User: A phenylalanine in a loop marks this site on the ATPase component of an ABC-type multidrug transport system from Flavobacteriaceae.

The target is: MKNVLEVDSIQKYVNKNFSLSDIYLRCGTGDVLGIFGRNGSGKSMLLKIIFGKENADNKFIRINNQLFKTAYKKPDTIVYLPQNSFLPKNLSVKKILNLYFDRETVAAILEDEFLETMYLSKISELSGGELRYLELKLLLKSTAKFVLLDEPLNALLPILREKIIRLIAIEKASKGIIITDHDFSNLSSITTQNYLMNNGTLKKITGVEDLVLWNYLPTSYTL

The starting minibinder is: SDDEKLEKIADKHLYYTFGPINGISEVIDDEEERKEAVKEMLEKYLEHFDDELKEEVKELLRRQ

This is the structural model for those sequences.
Amino acid sequence: MKNVLEVDSIQKYVNKNFSLSDIYLRCGTGDVLGIFGRNGSGKSMLLKIIFGKENADNKFIRINNQLFKTAYKKPDTIVYLPQNSFLPKNLSVKKILNLYFDRETVAAILEDEFLETMYLSKISELSGGELRYLELKLLLKSTAKFVLLDEPLNALLPILREKIIRLIAIEKASKGIIITDHDFSNLSSITTQNYLMNNGTLKKITGVEDLVLWNYLPTSYTL
Amino acid sequence: SDDEKLEKIADKHLYYTFGPINGISEVIDDEEERKEAVKEMLEKYLEHFDDELKEEVKELLRRQ
């Protein structure tokens, strides 16, 4: 099933030094949108506004041409990876997986040897990177139409990062994915559209040259 | 009961944040483990609720 998320005309005054404006993006099933930018550029705030947890002075969030003020309240619509861990610390990974998925899906997930090794561990016993990996797996394997990931690769070891990148490449077949990162090279292999978030505005970019032109990367940078 | 109300709220509203889930009582059989999990999940995600539901959950949790 094909779905389309359109984000239009987001405006938000934050303070005299920072506002959101000129925000437009479109994410369909099969898209992986990369939003790049430095800390403080507005990436996290933008994702929260799209999700419905942050207010804006003006916004139009449409999913399949229907307007939503709080898209997260409609089941199977949109999920968001928060910066802080969100899983109850006293449950096992086994309990968490069975809360989210049916038996067949849990069995398929456990073909991932990394998750299989922690299956009986409590959430509190996982390292930060292990916990982040589990959280990403939950959201990416979910039935939501859109998945919003706020700097999802930051806490991951390279091997886990590669596994998540491969999972995104697979799961985009059934969902639209929006990812933020500060480093273009982390996601360039899987993104279908790229945007630069700079001081509250969003600009579509066509390649690394645009990042150099906007002083986001040094002149010596190459792919 | 208050515990039953909290469980129903958790079942419904974890759906919004984490995606679809199975019924909590179907996954967590032990009553004390279930009560603790429901309390922790609702406390962690209280900010996802609108003001009216947030106040209802706060009141139910306080009576625990």

How do they fit together?

Model: All structures and outcomes here are computed predictions, with no experimental check. That phenylalanine, target F86, meets binder F18, K44 and Y45. The binder's first helix lies against target Y72 and K73, the following loop against target L99 and Y100, and the second helix along target F86 to L91. Each mutant is compared with the parent sequence, the best design so far.

User: What does F18A do?

Model: It is predicted to stabilize the complex and enters the parent sequence. Phenylalanine touches target F86 and Y100; alanine touches Y100 and L138, while binder T17 picks up target F86. A smaller side chain may let the loop settle closer.

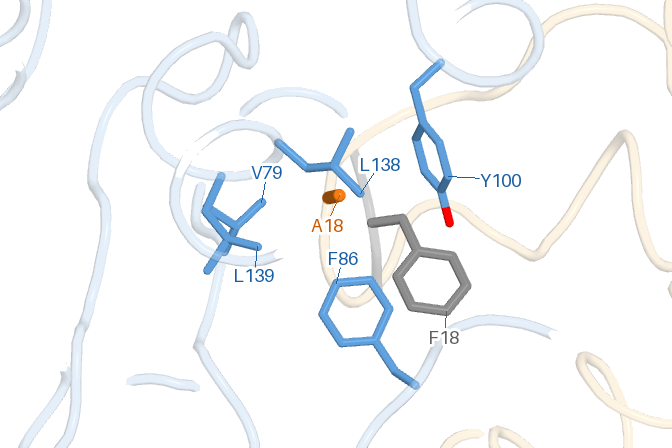
F18A near target F86, Y100 and L138, with the old side chain gray, the new one orange and target residues blue. The close-ups each come from a single predicted structure, whose polar contacts are dashed; the text counts only contacts that most of the models share.

User: And A18F with K44D and D50S?

Model: The modelled interaction gets far weaker, with no reliable placement of the binder. Bulk returns to position 18, and a short acid replaces the lysine contacting target S85 and F86. D50 only grazes target K73, but blame cannot be assigned to any one mutation.

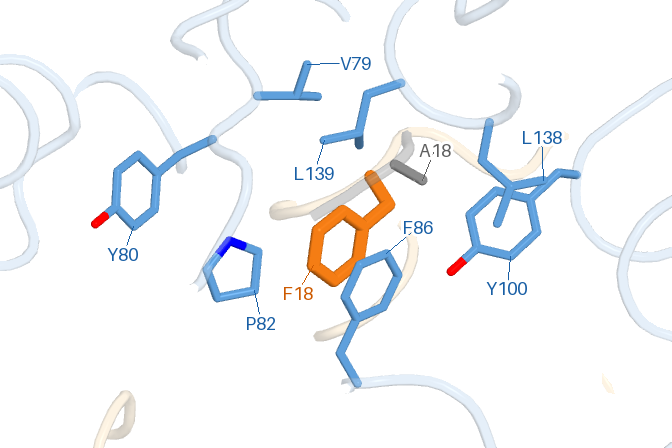
A18F among target F86, Y100, L138 and L139.

User: What about R34K, in the second helix?

Model: It is predicted to destabilize the complex, and the binder's position becomes uncertain. The arginine has no lasting target contact and lysine keeps its charge, so the contacts offer no explanation.

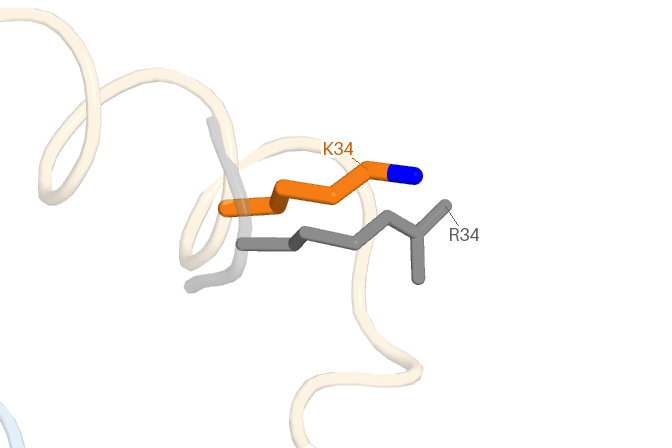
R34K, with no target residue close enough to draw.

User: And I28V, in the loop?

Model: The modelled interaction becomes much weaker. Isoleucine rests on target L91, while the mutant has no dependable binding arrangement. Valine is just one carbon smaller, so this hydrophobic contact may need the full reach.

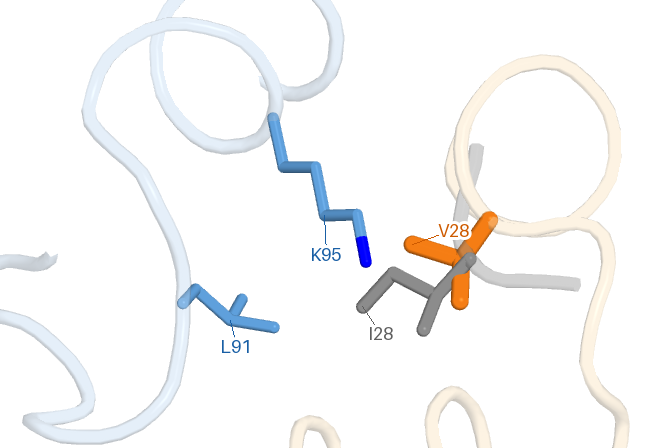
I28V beside target L91 and K95.

User: How does Y16R fare?

Model: It is predicted to destabilize the complex greatly. The tyrosine, in the first helix, lies against target Y72; with arginine, the binder's placement is unresolved. The aromatic contact may matter in this parent sequence.

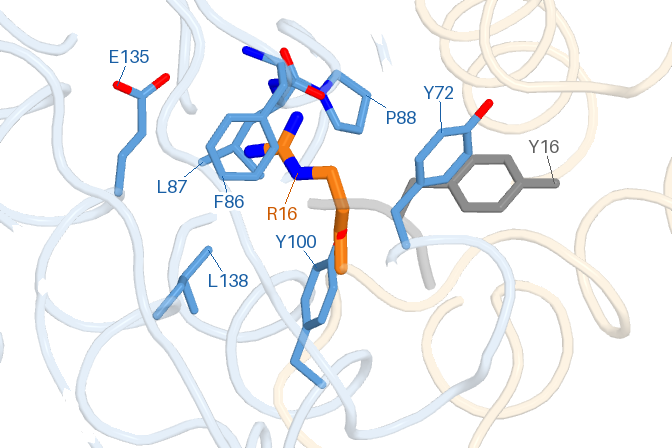
Y16R laid onto the earlier design's pose, with target Y72, F86 and Y100.

User: What if N22F, E33K and E47Q come together?

Model: The modelled interaction is far weaker, with no convincing fit. In the parent sequence, N22 hydrogen-bonds to the target backbone at N98, L99 and F101, while E33 and E47 form salt bridges with target K95 and K53. The mutations remove an amide, reverse one charge and neutralize another; any could contribute.

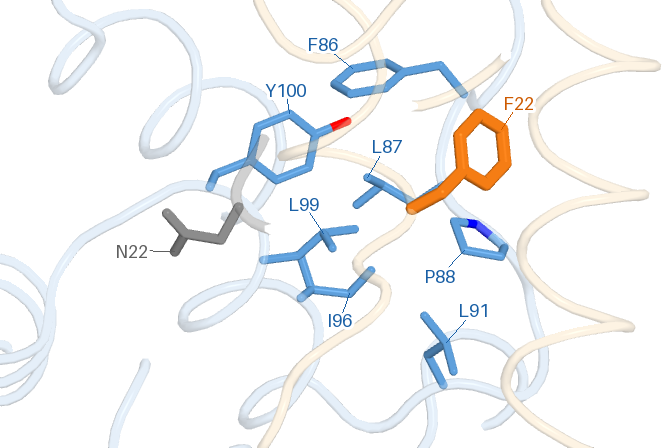
N22F laid onto the earlier design's pose, with target L91, L99 and Y100.

User: And Y16W, A18F and V27Q?

Model: A large destabilization is predicted, and the new contacts are uncertain. Bigger rings replace side chains touching target Y72, Y100 and L138, and a polar group replaces the valine against target K95, N98 and L99. Crowding and lost hydrophobic contact are both plausible.

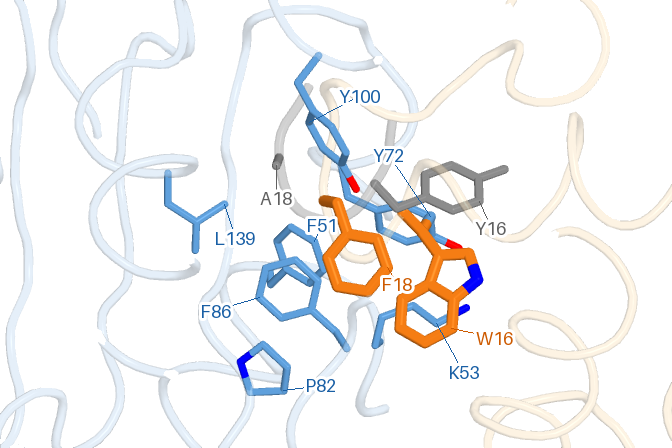
Y16W and A18F near target Y72, F86 and Y100.

User: What about Y16R, K44L and K54A?

Model: The modelled interaction gets stronger, and all three are carried forward. R16 keeps the contact with target Y72, and position 54 stays off the interface. Position 44 trades target S85 and F86 for the nonpolar L87 and P88. Since Y16R alone does badly, leucine is a plausible source of the gain, though this mutant does not isolate it.

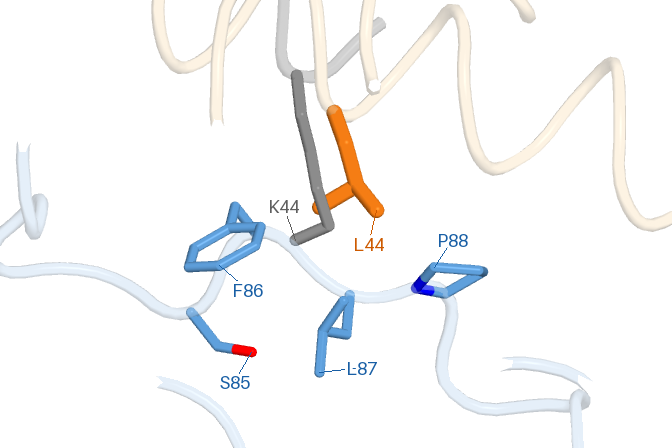
K44L beside target S85, F86, L87 and P88.

User: And A18L with V27D?

Model: They are predicted to destabilize the complex severely. Leucine adds target L138 and L139 to alanine's contacts, but may crowd them. Aspartate loses target K95 and puts a charge against L99. Either mutation could be responsible.

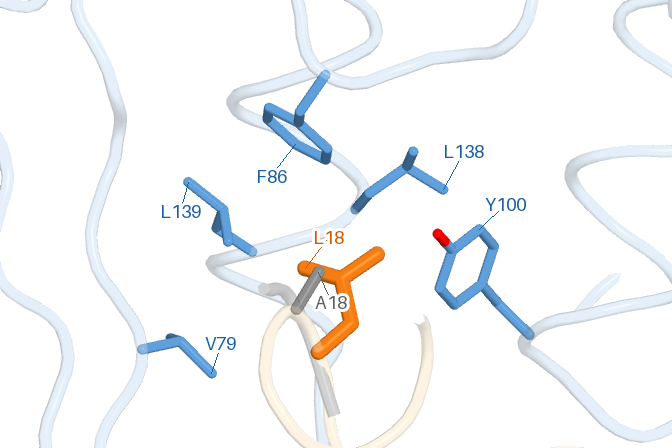
A18L among target F86, Y100, L138 and L139.

User: What does P20G do?

Model: It strengthens the modelled interaction and is kept. Both residues only skim the target, but binder A18 regains target L138, and binder I21 shifts from target Y100 to D102. Glycine's backbone freedom may let the loop adjust.

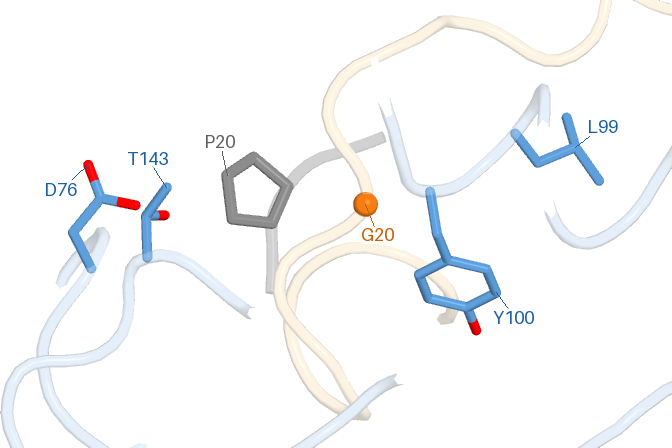
P20G near target D76, L99, Y100 and T143.

User: And its neighbour, I21Y?

Model: This is predicted to stabilize the complex and joins the parent sequence. Tyrosine keeps the backbone hydrogen bond to target L99 and contacts with F101 and D102, adding Y100. Its broad ring may outweigh the contacts binder N22 loses.

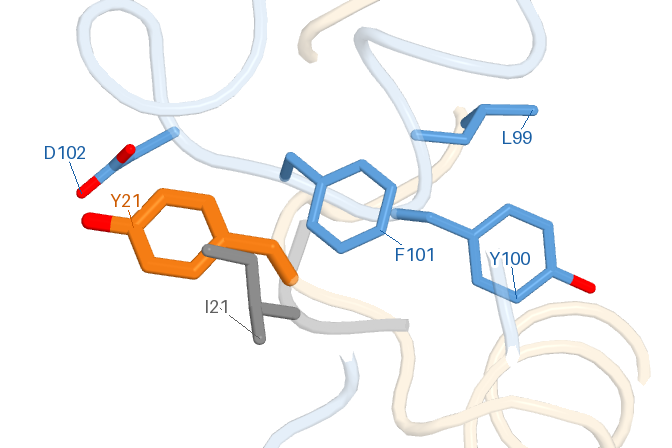
I21Y beside target L99, Y100, F101 and D102.

User: How about T17S?

Model: The modelled interaction is about unchanged, so threonine stays. Both residues touch target F86 and hydrogen-bond to Y100, suggesting that threonine's extra methyl contributes little.

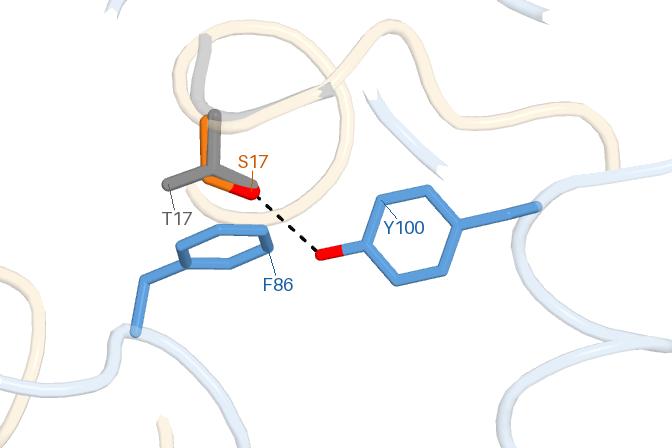
T17S with target F86 and Y100.

User: And Y15W with Y21N?

Model: Predicted stability holds about level, and neither is kept. Position 15 goes from no lasting contact to brushing target P75. N21 stops packing against target Y100 and D102, but bonds backbone to backbone with both L99 and Y100, which may compensate.

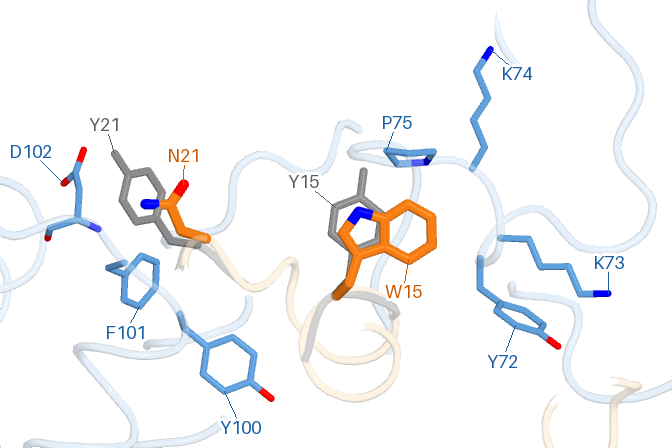
Y21N and Y15W with target P75, Y100, F101 and D102.

User: What do G23K and L53D do?

Model: Together they are predicted to stabilize the complex, and both are retained. Loop position 23 still only grazes target L99, and position 53, in the third helix, remains off the interface. Binder Y21 gains a backbone hydrogen bond with target Y100, and binder E40 now leans on target N90, so the effect may be indirect.

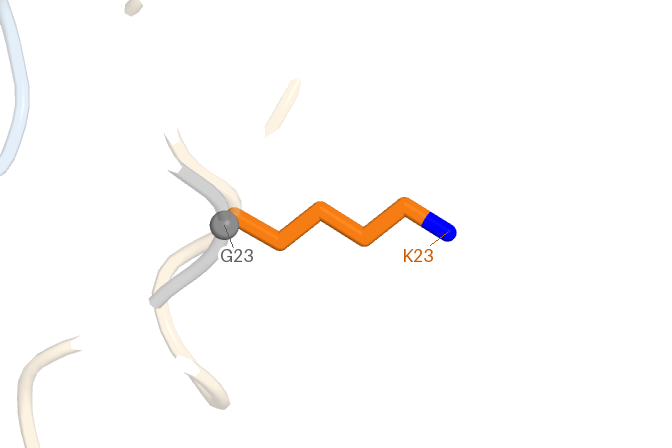
G23K, with no target residue near enough to show.

User: And A18E?

Model: The modelled interaction gets much weaker. Of alanine's partners, target F86, Y100 and L138, glutamate keeps only Y100, and binder H13, R16 and T17 also lose contacts. This hydrophobic patch probably accommodates a long, charged side chain poorly.

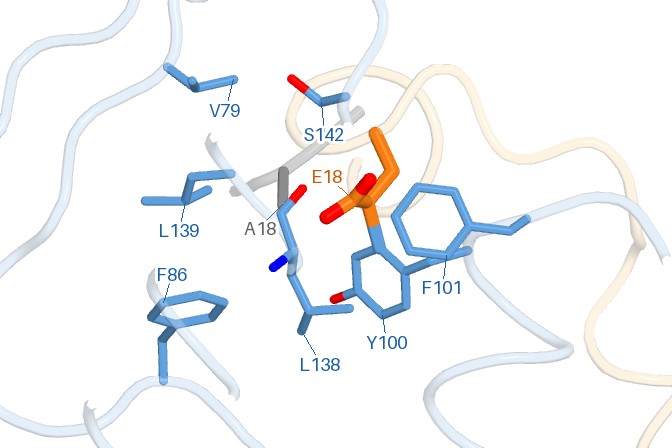
A18E among target F86, Y100, L138 and L139.

User: What about G19D?

Model: It is predicted to destabilize the complex sharply. Glycine brushes target V79 and Y100, while aspartate finds no steady partner. Binder H13 and A18 lose target F86, and binder T17 loses its hydrogen bond to target Y100. The loop may need glycine's small size or flexibility.

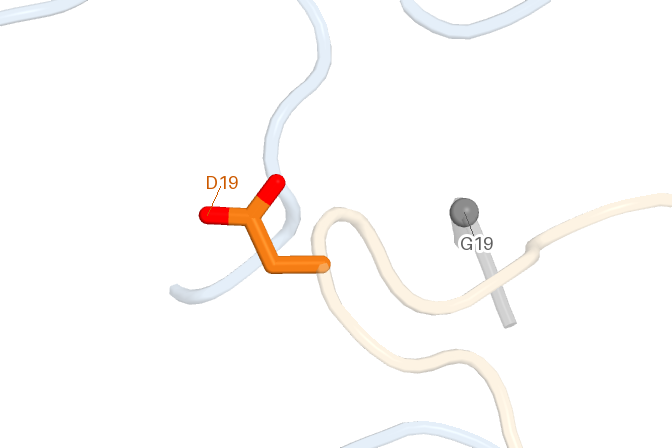
G19D, with the old binder laid onto the new pose and no target residue close enough to draw.

User: How does L44A fare?

Model: The modelled interaction weakens greatly. Leucine covers target F86, L87 and P88, whereas alanine hardly reaches F86, and binder H48 loses target N84 and S85. This suggests that leucine's nonpolar bulk holds the second helix in place.

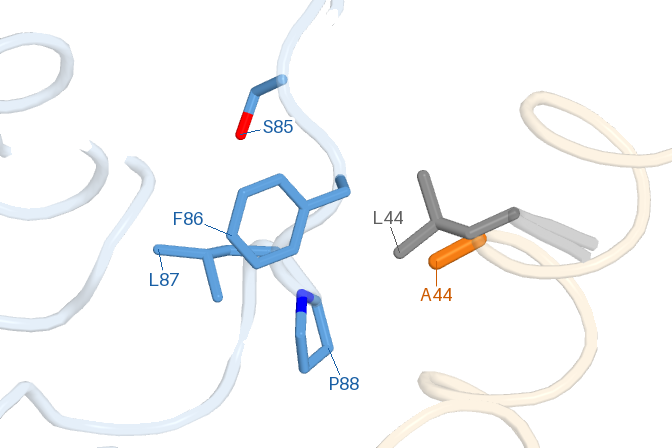
L44A beside target F86, L87 and P88.

User: And H13N with L44K?

Model: The pair is predicted to destabilize the complex heavily. Position 13 loses its hydrogen bond to the target backbone at F86, and lysine keeps target F86 and L87 but misses P88. Two binder hydrogen bonds to target Y100 also vanish. The mutations' effects cannot be separated.

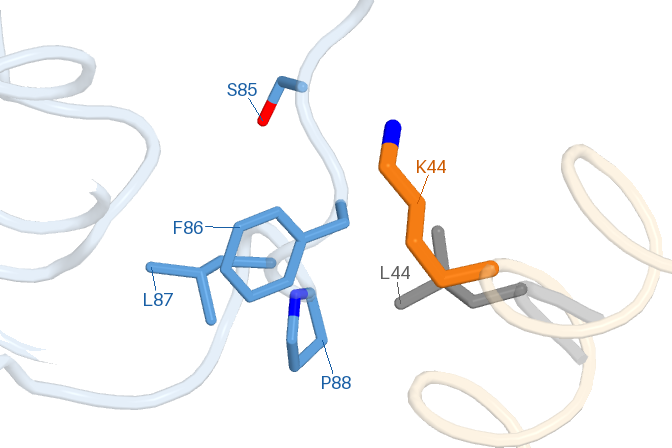
L44K near target S85, F86, L87 and P88.

User: Which design comes out best overall?

Model: The one carrying Y16R, F18A, P20G, I21Y, G23K, K44L, L53D and K54A. Its modelled interaction is far stronger than the starting design's, and its interface is predicted with confidence.

Its sequence is: SDDEKLEKIADKHLYRTAGGYNKISEVIDDEEERKEAVKEMLELYLEHFDDEDAEEVKELLRRQ

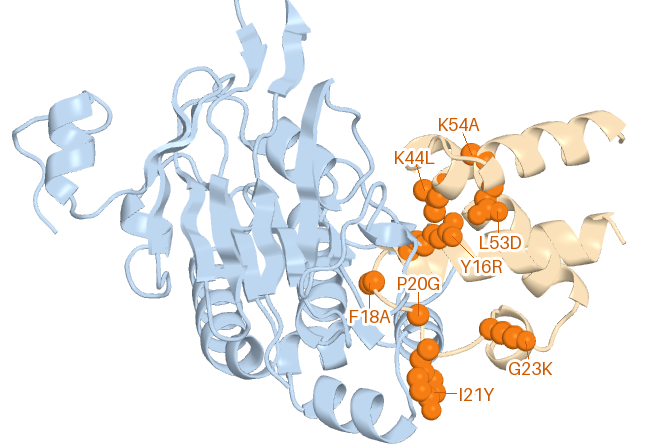
The whole final complex, target pale blue and binder pale orange, with side chains that differ from the start as orange spheres.

User: What does this target want from a binder?

Model: The predictions favor well-sized nonpolar side chains around target F86: alanine at binder position 18, also meeting target Y100 and L138, and leucine at 44, spanning target F86 to P88. Threonine or serine at 17 supplies a hydrogen bond to target Y100.

In the binder loop, they favor glycines at 19 and 20, and isoleucine at 28 against target L91. Positions 21 and 22 bond to the target backbone around L99; tyrosine suits 21, though asparagine does about as well alongside Y15W. Binder H13, N22, V27, E33 and E47 make contacts that seem worth preserving, but none is mutated alone.

The predictions argue against bulk or negative charge at 18, aspartate at 19, and shorter side chains at 28 or 44. Arginine at 16 depends on context: it is disfavored alone, yet tolerated with K44L and K54A.